# Supplementary Note: Side-Chain Requirements at a Small-Residue Helical Site on a Mycobacterial ANTAR Domain

The target is an ANTAR domain-containing protein from Mycobacteriaceae, and the binder is a nanobody. The site lies mainly on helices, and its chemistry is uneven. Target A25, A26, A30, A33 and A36 offer shallow surface with little to grip, while L10, V14 and F29 provide larger greasy patches. Around them stand charged side chains: R7, D11, E34 and R37. A binder has to fit closely against the small residues, cover the hydrophobic ones, and give the charged groups acceptable partners.

All structures and binding effects described here are computed predictions; nothing has been measured. Residues are numbered sequentially along each chain.

Target sequence: MHAQATRTELDTAVGVLMGRRHCSAATAFAEIAEAARQTGIGATALSRALISLASGVSGRFDHRDEVESRWGEVLGLAKRAGGPDPSSDVSSAASR

Starting nanobody sequence: EVQLVESGGGLVQAGGSLRLSCVASGIGANVDFMAWYRQPPGNERDWVATIYSKYITYADSVKGRFTVSRDNAKNTLYLQMNSLEPEDTATYYCWDVRNRIWGQGTLVTVSS

A model of the two together, with the target as the first chain:
Amino acid sequence: MHAQATRTELDTAVGVLMGRRHCSAATAFAEIAEAARQTGIGATALSRALISLASGVSGRFDHRDEVESRWGEVLGLAKRAGGPDPSSDVSSAASR
Amino acid sequence: EVQLVESGGGLVQAGGSLRLSCVASGIGANVDFMAWYRQPPGNERDWVATIYSKYITYADSVKGRFTVSRDNAKNTLYLQMNSLEPEDTATYYCWDVRNRIWGQGTLVTVSS
């Protein structure tokens, strides 16, 4: 159950990175592993957050700031200029 | 509750080989998503290799000389190190990516 869901989320996040970076699956897994080491955030949690960000989830979700800082530019999101970000008010509901 | 124990380090002459082992134990332990790191004396811990499922990637400095493998039945990760150079001298650590657990390390010393 949880092992299956965990693997599916990791594989999906790997696919997102492969598509955006044009890198191998092994390279994408290593990037997620290094992010987990550097941040102390679990690889599954980082993968969920990356998937949410890549999917265009407009609200708050766990670890949004970290994954946006780390992969926002890769996902084409770092170019948003300027204005206040309204996403902060829904994060707790969405993260459940 | 997951524990990692590395072994197989030692003193070896340049050009030699060593095989390191990392045994994972405890509830939920497996070696499906693992990495090897090394810490040269007086330096920061450097990435060596990462394995997830069948996918393996290596740092450029070790490609062609080091090989990662695993035995899932024994919950054991291996690092085969060939053509060792003095610059490979370090304490080698395994890292469980999912559980964020380090082993205690095993020292490899490569003499010229």

For the starting nanobody, the model finds no placement on the target that it can trust, so its contacts cannot be described. It serves as the first parent sequence.

## 1. F33S and T57A

This variant replaces F33 in CDR1 with serine and T57 in CDR2 with alanine. The calculation strongly favors the pair, a large predicted gain, and the variant becomes the parent sequence. A trustworthy placement now appears, with binder S33 against target F29 and binder A57 against target A26. Both edits shorten a side chain, which may allow a closer approach to the helices. Because they arrive together, their separate contributions are unknown.

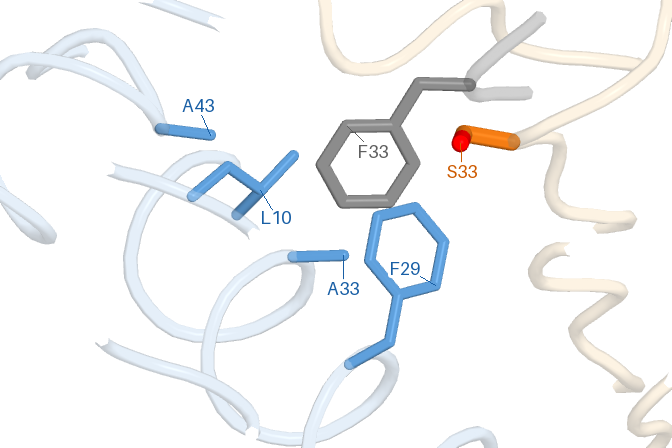
Close-up of F33S, with the old side chain in gray, the new one in orange, and target residues L10, F29, A33 and A43 in blue. These views use one predicted model apiece and draw its polar contacts as dashes; the description keeps to bonds found in a majority of the models.

## 2. S33I, I56P and A57G

Here S33 becomes isoleucine, I56 becomes proline and A57 becomes glycine. The outcome is a large predicted loss, and the parent sequence stands. In the parent, S33 rests on target F29, A57 on target A26, and I56 makes only marginal contact with A26. None of these contacts can be relied on in the variant. The edits add bulk at 33, remove a methyl group at 57 and stiffen the loop at 56; any of these could be responsible, and the combination does not say which.

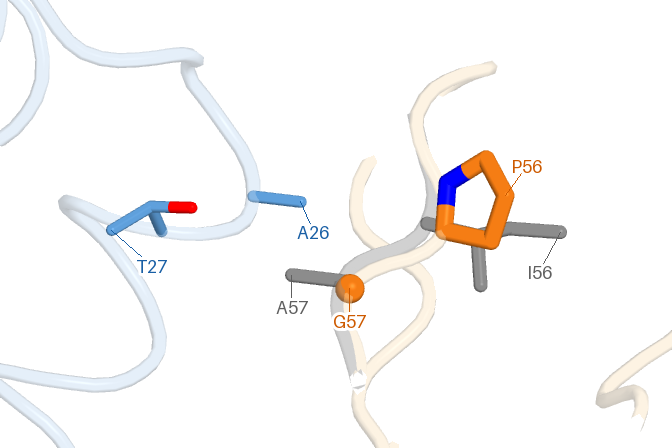
Close-up of I56P and A57G near target A26 and T27, with the variant laid onto the earlier design's pose.

## 3. D32L and Y52F

D32 in CDR1 changes to leucine and Y52 in CDR2 to phenylalanine. The calculation disfavors this variant by a wide margin, so it is not carried forward. In the parent sequence, Y52 hydrogen-bonds to target D11 and packs against V14, A25 and F29, whereas D32 has no lasting contact. Phenylalanine keeps the ring but lacks the hydroxyl, so a lost polar partner for D11 is a reasonable inference. The simultaneous change at 32 prevents a firm assignment.

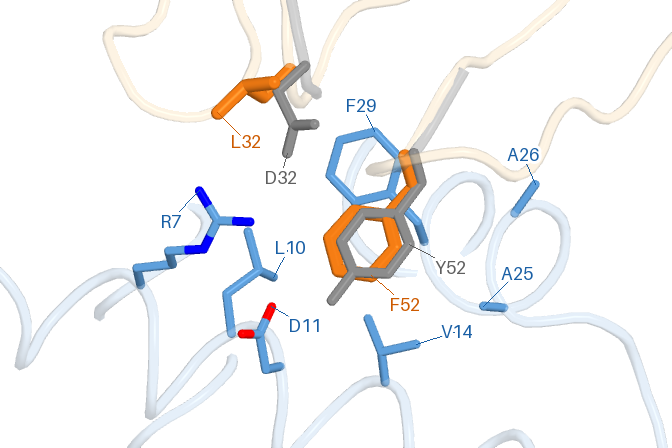
Close-up of D32L and Y52F with target residues R7, L10, D11, V14, A25, A26 and F29.

## 4. Y55V

A single edit turns Y55 in CDR2 into valine. It is favored by the calculation, a plain predicted gain, and Y55V joins the parent sequence. The tyrosine lies against target A25 and A26; the valine keeps only the contact with A26. Fewer contacts therefore accompany a better prediction. A compact, greasy side chain may simply suit this alanine surface better than a large ring.

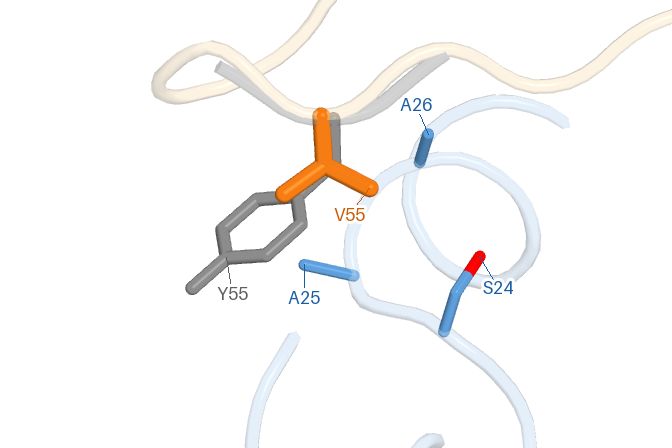
Close-up of Y55V beside target S24, A25 and A26.

## 5. Y52M, A57S and R98W

Three edits are combined: Y52 to methionine, A57 to serine, and R98 in CDR3 to tryptophan. A large predicted loss follows, and the parent sequence is retained. There, Y52 packs against target L10, D11, V14, A25 and F29 and hydrogen-bonds to D11, including its backbone. A57 touches A26, and R98 sits near target R7, a pairing of like charges. Methionine is greasy but cannot replace tyrosine's hydrogen bonds, which may contribute to the loss. The trial cannot separate that effect from the other two edits.

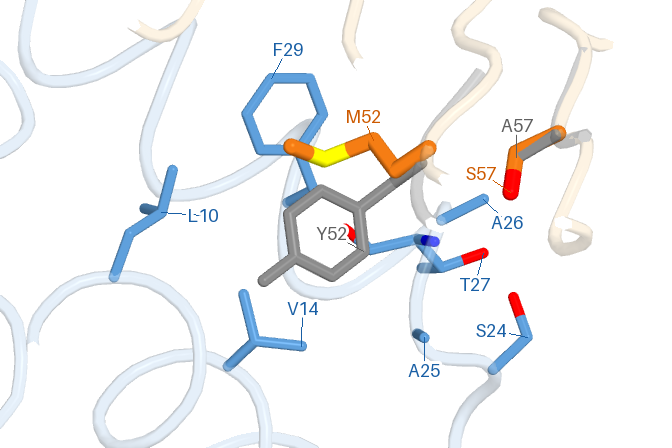
Close-up of Y52M and A57S near target L10, V14, S24, A25, A26, T27 and F29, with the variant laid onto the earlier design's pose.

## 6. D32E and R98F

D32 becomes glutamate and R98 becomes phenylalanine. The calculation sees essentially no change, and the variant is not adopted. Position 32 has no stable target contact before or after. At 98, the arginine that sat close to target R7 gives way to a ring packed against T6, R7 and T44. Removing a like-charge clash and adding contact looks helpful on paper, yet no clear gain appears, and the contacts do not explain why.

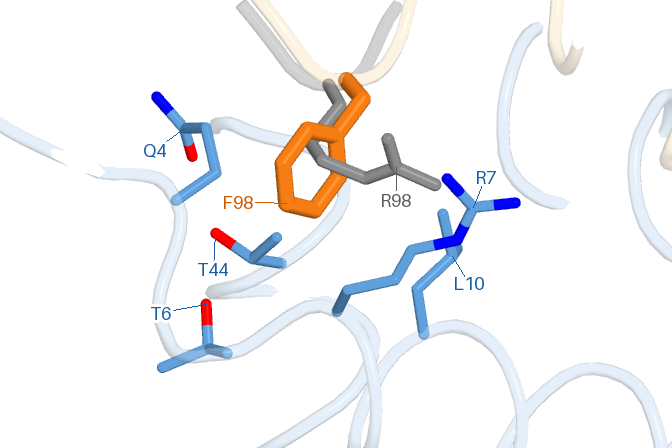
Close-up of R98F with target residues Q4, T6, R7, L10 and T44.

## 7. Y52W

Y52 alone is replaced by tryptophan. The result is a large predicted loss, and tyrosine stays in the parent sequence. Tyrosine's packing across target L10, D11, V14, A25 and F29, along with its hydrogen bonds to D11, has no dependable counterpart in the variant. Tryptophan is aromatic but larger, and it lacks tyrosine's hydroxyl. Since this is the only edit, the loss belongs to position 52, and aromatic character alone is evidently not enough for the model.

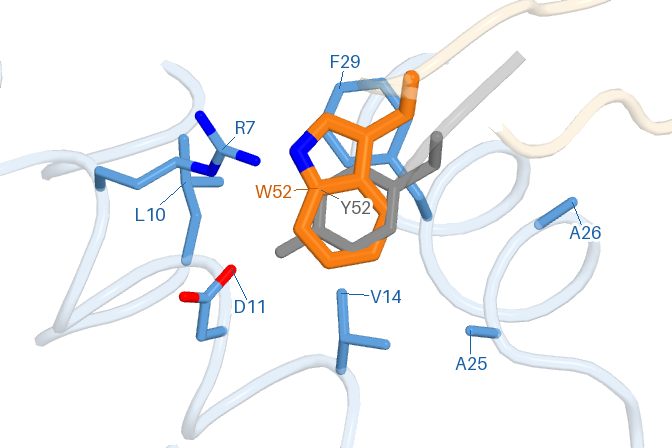
Close-up of Y52W with target residues R7, L10, D11, V14, A25, A26 and F29.

## 8. S33H, T50S and I51Y

This variant carries histidine at 33, serine at 50 and tyrosine at 51. It is heavily disfavored by the calculation, leaving the parent sequence unchanged. In that parent, S33 lies on target F29, and T50 packs on F29 and A30 while its side chain hydrogen-bonds to the backbone of A26. I51 only grazes F29. Serine at 50 retains a hydroxyl, so the larger groups at 33 and 51 may be what the site cannot accommodate, although the loss of threonine's methyl group also remains possible.

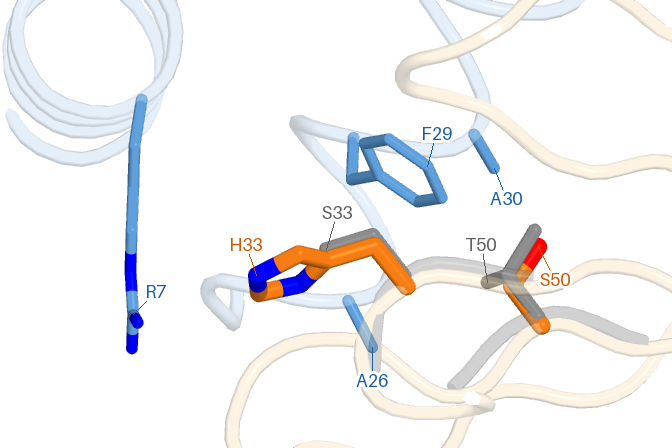
Close-up of S33H and T50S near target R7, A26, F29 and A30, with the variant laid onto the earlier design's pose.

## 9. T50Q and W95I

T50 changes to glutamine and W95, in CDR3, to isoleucine. Another large predicted loss results, and neither edit is kept. The parent's T50 combines a hydrogen bond to the backbone of target A26 with packing on F29 and A30. Its W95 covers A33, A36 and R37. Glutamine is polar but longer than threonine, and isoleucine offers less surface than tryptophan. Either mismatch could matter, and the two are not separated.

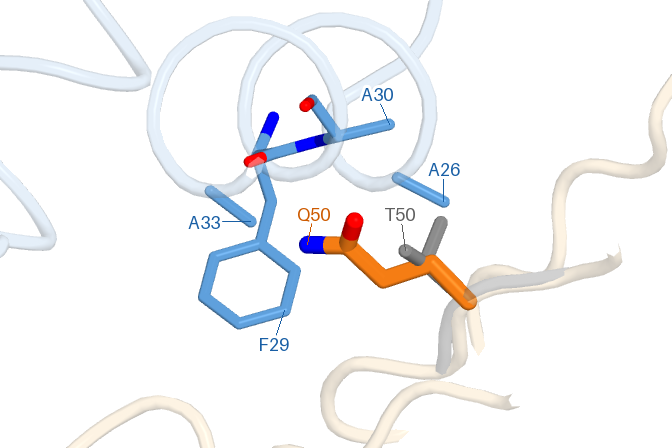
Close-up of T50Q near target A26, F29, A30 and A33, with the variant laid onto the earlier design's pose.

## 10. Y52H and R98G

Histidine replaces Y52, and glycine replaces R98. The calculation disfavors the pair strongly, and the parent sequence remains in place. Y52 again gives up its broad packing around target L10, V14 and F29 and its hydrogen bonds to D11. Histidine is polar and aromatic, but smaller than tyrosine, so it may cover the greasy patch less well. R98 had only an unfavorable like-charge neighbor in target R7, though glycine could also loosen the CDR3 loop.

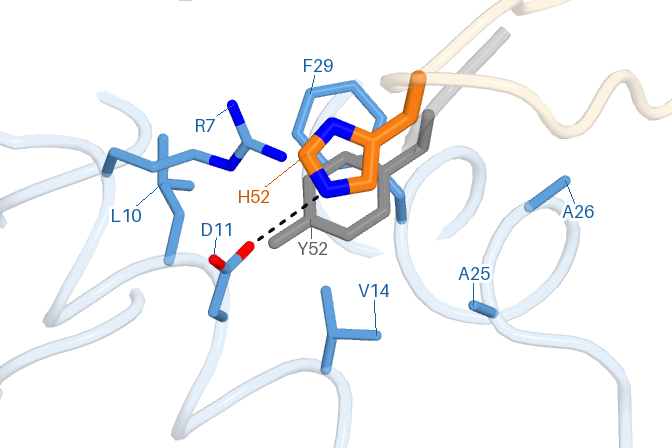
Close-up of Y52H with target residues R7, L10, D11, V14, A25, A26 and F29.

## 11. Y52M, I56L and V97L

Y52 becomes methionine, I56 leucine, and V97 in CDR3 leucine. This is a large predicted loss, and the variant is set aside. The model moves the nanobody to a different placement. M52 now lies against target A54 and S55, L56 grazes G19, and L97 packs on T12 and I51. In the parent, Y52 engages D11 and its greasy neighbors, while V97 packs on F29 and A33. Three hydrophobic side chains without tyrosine's polar group may provide too little to specify the original site, but no single edit can be blamed.

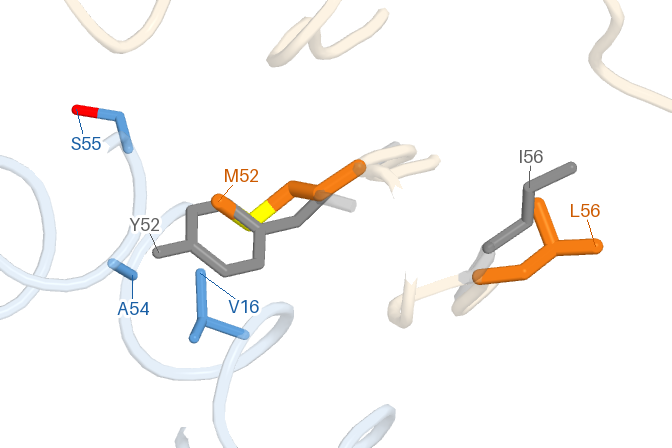
Close-up of Y52M and I56L near target V16, A54 and S55, with the old binder laid onto the new pose.

## 12. V97F

V97 alone is changed to phenylalanine. The calculation strongly disfavors it, a large predicted loss, so valine is retained. In the parent sequence, V97 fits against target F29 and A33, and that arrangement is no longer reliably predicted. Phenylalanine is just as greasy but much larger, which suggests that space, rather than polarity, is limiting here.

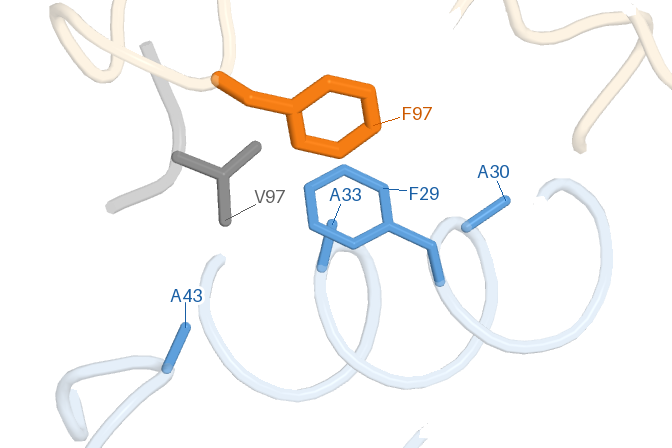
Close-up of V97F with target residues F29, A30, A33 and A43.

## 13. V31L, D32E and R98F

Leucine at 31 is combined with glutamate at 32 and phenylalanine at 98. The variant is favored by the calculation, a plain predicted gain, and all three edits enter the parent sequence. F98 packs on target T6, R7 and T44 in place of an arginine near R7, while E32 makes slight contact with R7. Position 31 has no lasting contact either way. D32E and R98F without V31L gave no clear change from this same parent, so the comparison points to leucine in this context. The contacts do not show how it helps.

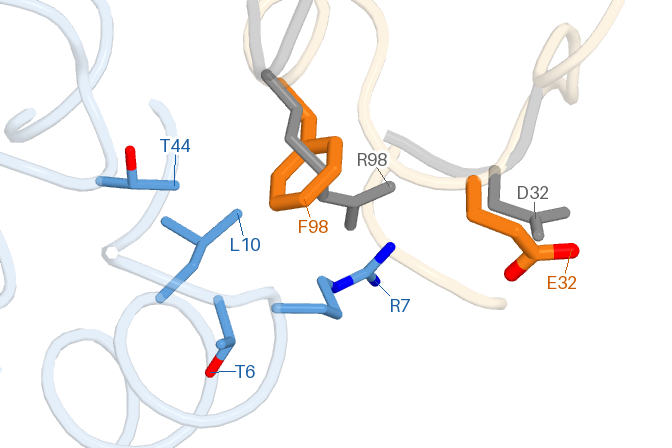
Close-up of D32E and R98F with target residues T6, R7, L10 and T44.

## 14. S53R

S53 in CDR2 becomes arginine. The prediction is nearly level with the parent sequence, which is kept. S53 had no stable contact, whereas R53 forms a salt bridge with target D11, and binder S33 gains a hydrogen bond to target R7. These additions look attractive, but they bring no clear predicted gain. One possible reason is that burying or ordering charged groups costs about as much as the new attraction returns.

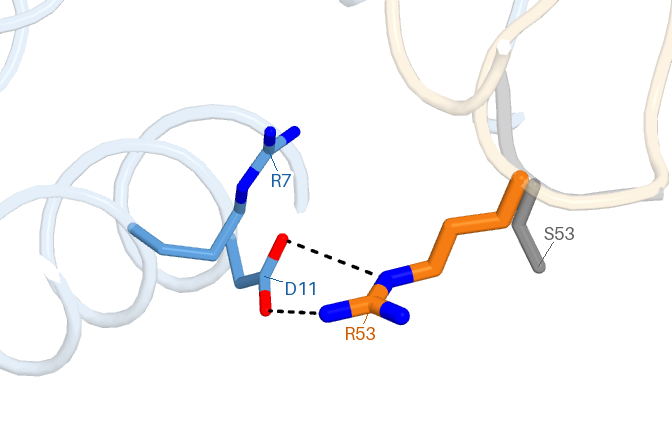
Close-up of S53R with target residues R7 and D11.

## 15. F98Y

F98 is changed to tyrosine. The calculation is neutral, and phenylalanine stays. Both rings pack on target T6 and R7, but contact with T44 is lost. In exchange, Y98 hydrogen-bonds to T6 and to the backbone of A3 and R7. The added polar contacts may be offset by the cost of taking the hydroxyl out of water, leaving the two aromatic residues roughly equivalent.

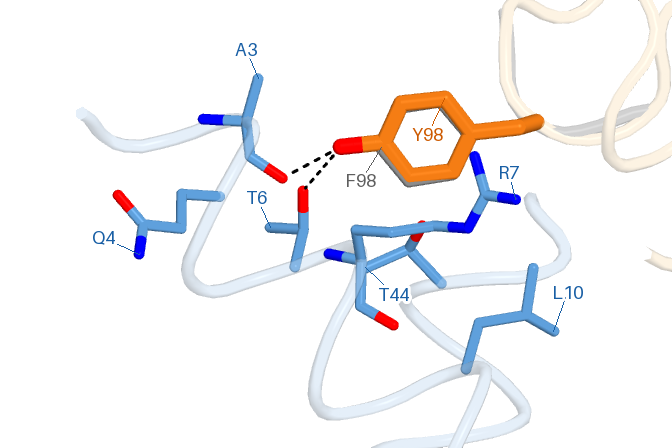
Close-up of F98Y with target residues A3, Q4, T6, R7, L10 and T44.

## 16. I51V and Y52I

I51 is shortened to valine and Y52 is replaced by isoleucine. A large predicted loss follows, and the parent sequence is unchanged. I51 makes only marginal contact with target F29, while Y52 packs on L10, D11, V14, A25, A26 and F29 and hydrogen-bonds to D11. Isoleucine can contribute grease but no hydrogen bond and less reach. That makes position 52 the likelier source of the loss, though this variant alone does not prove it.

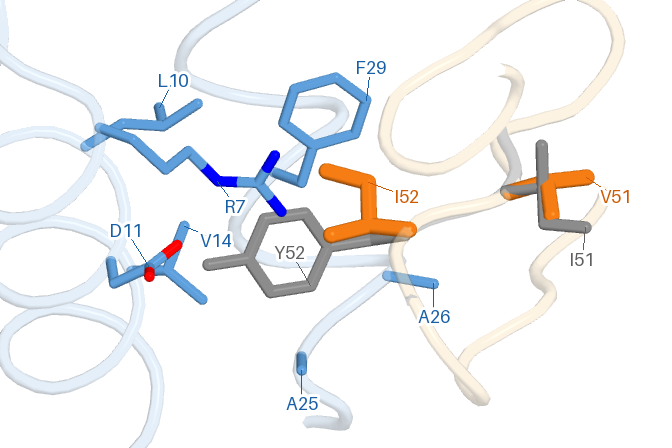
Close-up of I51V and Y52I near target R7, L10, D11, V14, A25, A26 and F29, with the variant laid onto the earlier design's pose.

## 17. Y52S, A57L and F98I

Serine is placed at 52, leucine at 57 and isoleucine at 98. The calculation disfavors the combination by a large margin, and none of it is carried forward. Serine has a hydroxyl but no ring to span the surface from target L10 to F29. Leucine enlarges a site where A57 fits against A26 and T27, and isoleucine removes the ring that packs on T6, R7 and T44. Lost coverage at 52 is a plausible contributor, but the three effects remain entangled.

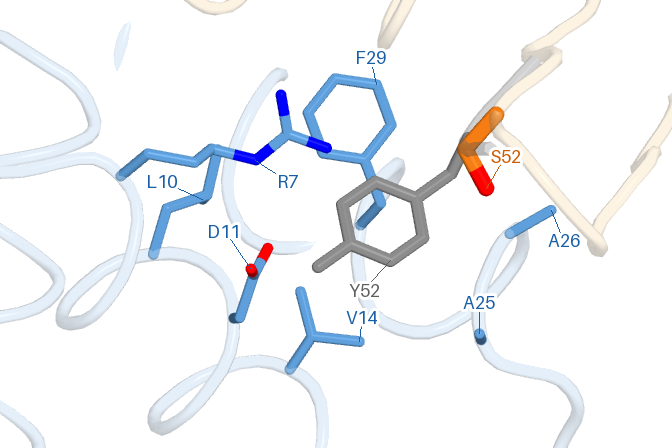
Close-up of Y52S near target R7, L10, D11, V14, A25, A26 and F29, with the variant laid onto the earlier design's pose.

## 18. T50P

T50 alone becomes proline. The outcome is a large predicted loss, and threonine is retained. Here the replacement still packs on target A26, F29 and A30, so contact with the surface survives. What disappears is the side-chain hydrogen bond to the backbone of A26. Proline has no hydroxyl to restore it, and this missing polar contact is the simplest explanation, although proline may also strain the loop.

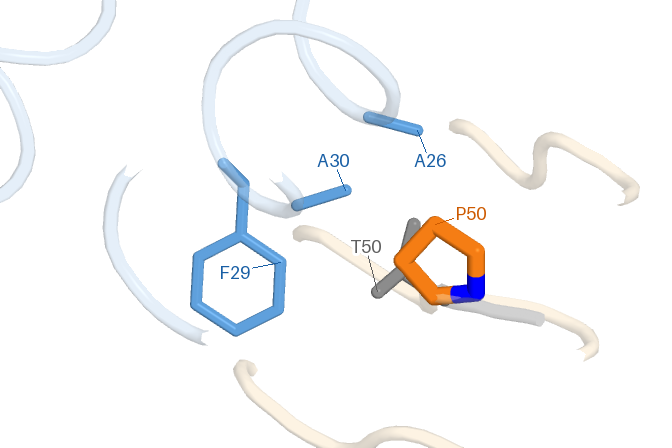
Close-up of T50P with target residues A26, F29 and A30.

## 19. T50L and F98H

T50 changes to leucine and F98 to histidine. The pair brings a large predicted loss, and the parent sequence stands. Leucine cannot make threonine's hydrogen bond to the backbone of target A26, and it is bulkier beside F29 and A30. Histidine is smaller and more polar than the phenylalanine that packs on T6, R7 and T44. The loss at 50 fits the T50P result, but the share due to 98 is unresolved.

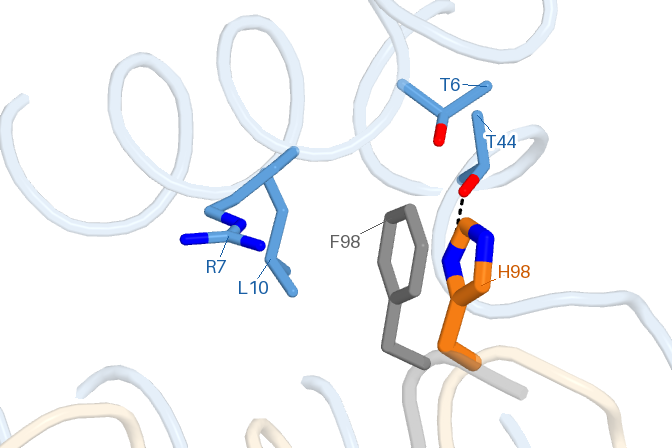
Close-up of F98H with target residues T6, R7, L10 and T44.

## The overall best design

The best-predicted design is the variant from trial 13. It differs from the starting nanobody by V31L, D32E, F33S, Y55V, T57A and R98F, and the calculation favors it over that start by a large margin. Its predicted placement is confident.

Final nanobody sequence: EVQLVESGGGLVQAGGSLRLSCVASGIGANLESMAWYRQPPGNERDWVATIYSKVIAYADSVKGRFTVSRDNAKNTLYLQMNSLEPEDTATYYCWDVFNRIWGQGTLVTVSS

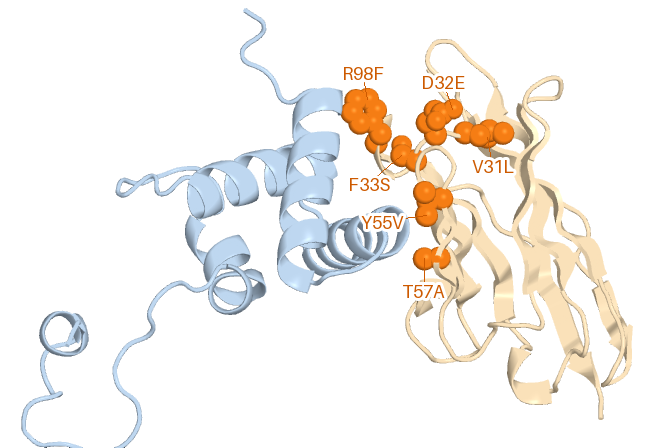
The whole final complex, with the target in pale blue, the binder in pale orange, and side chains that differ from the start shown as orange spheres.

## What this target wants from a binder

The predictions favor a binder that places tyrosine at 52, where one side chain covers the greasy surface around target L10, V14 and F29 and also hydrogen-bonds to D11. Every replacement tried there fares far worse. Only tryptophan was tested alone, but the overall pattern supports needing both the ring and the hydroxyl.

Position 50 favors threonine: small, with a hydroxyl that reaches the backbone of target A26. Proline alone is costly even though it keeps the packing. Serine, glutamine and leucine also appear in losing combinations, so a hydroxyl by itself may not suffice.

Against the alanine-rich surface, compact side chains are favored. Valine outperforms tyrosine at 55, and valine at 97 is strongly preferred to phenylalanine. Serine at 33 and alanine at 57 arrive together in a large gain; later changes at either position accompany losses, but always alongside other edits. Tryptophan at 95 covers target A33, A36 and R37 and seems worth keeping, though its replacement was tested only together with a change at 50.

At 98, near target R7, an aromatic ring is a sensible choice. Phenylalanine and tyrosine are predicted to be about equal, while the benefit of replacing arginine is not isolated. Leucine at 31 appears helpful in its tested context, for reasons the contacts do not reveal.

The framework and the end of CDR3 also contribute in the final model. Binder Y37 hydrogen-bonds to target E34, E44 forms a salt bridge with R37, W47 packs on A30, and W102 packs on R37. R100 hydrogen-bonds to the backbone of G40 and packs on G42. None of these positions was varied, so their importance is untested.

What to avoid, on these predictions, is bulk at 97, any substitute for tyrosine at 52 that gives up either its coverage or its hydrogen bonding, and loss of the threonine hydroxyl at 50. Extra polar contacts deserve caution too: the new salt bridge from R53 and the hydrogen bonds from Y98 bring no clear predicted gain. Here, close fit and a few well-placed polar contacts appear to matter more than the number of interactions.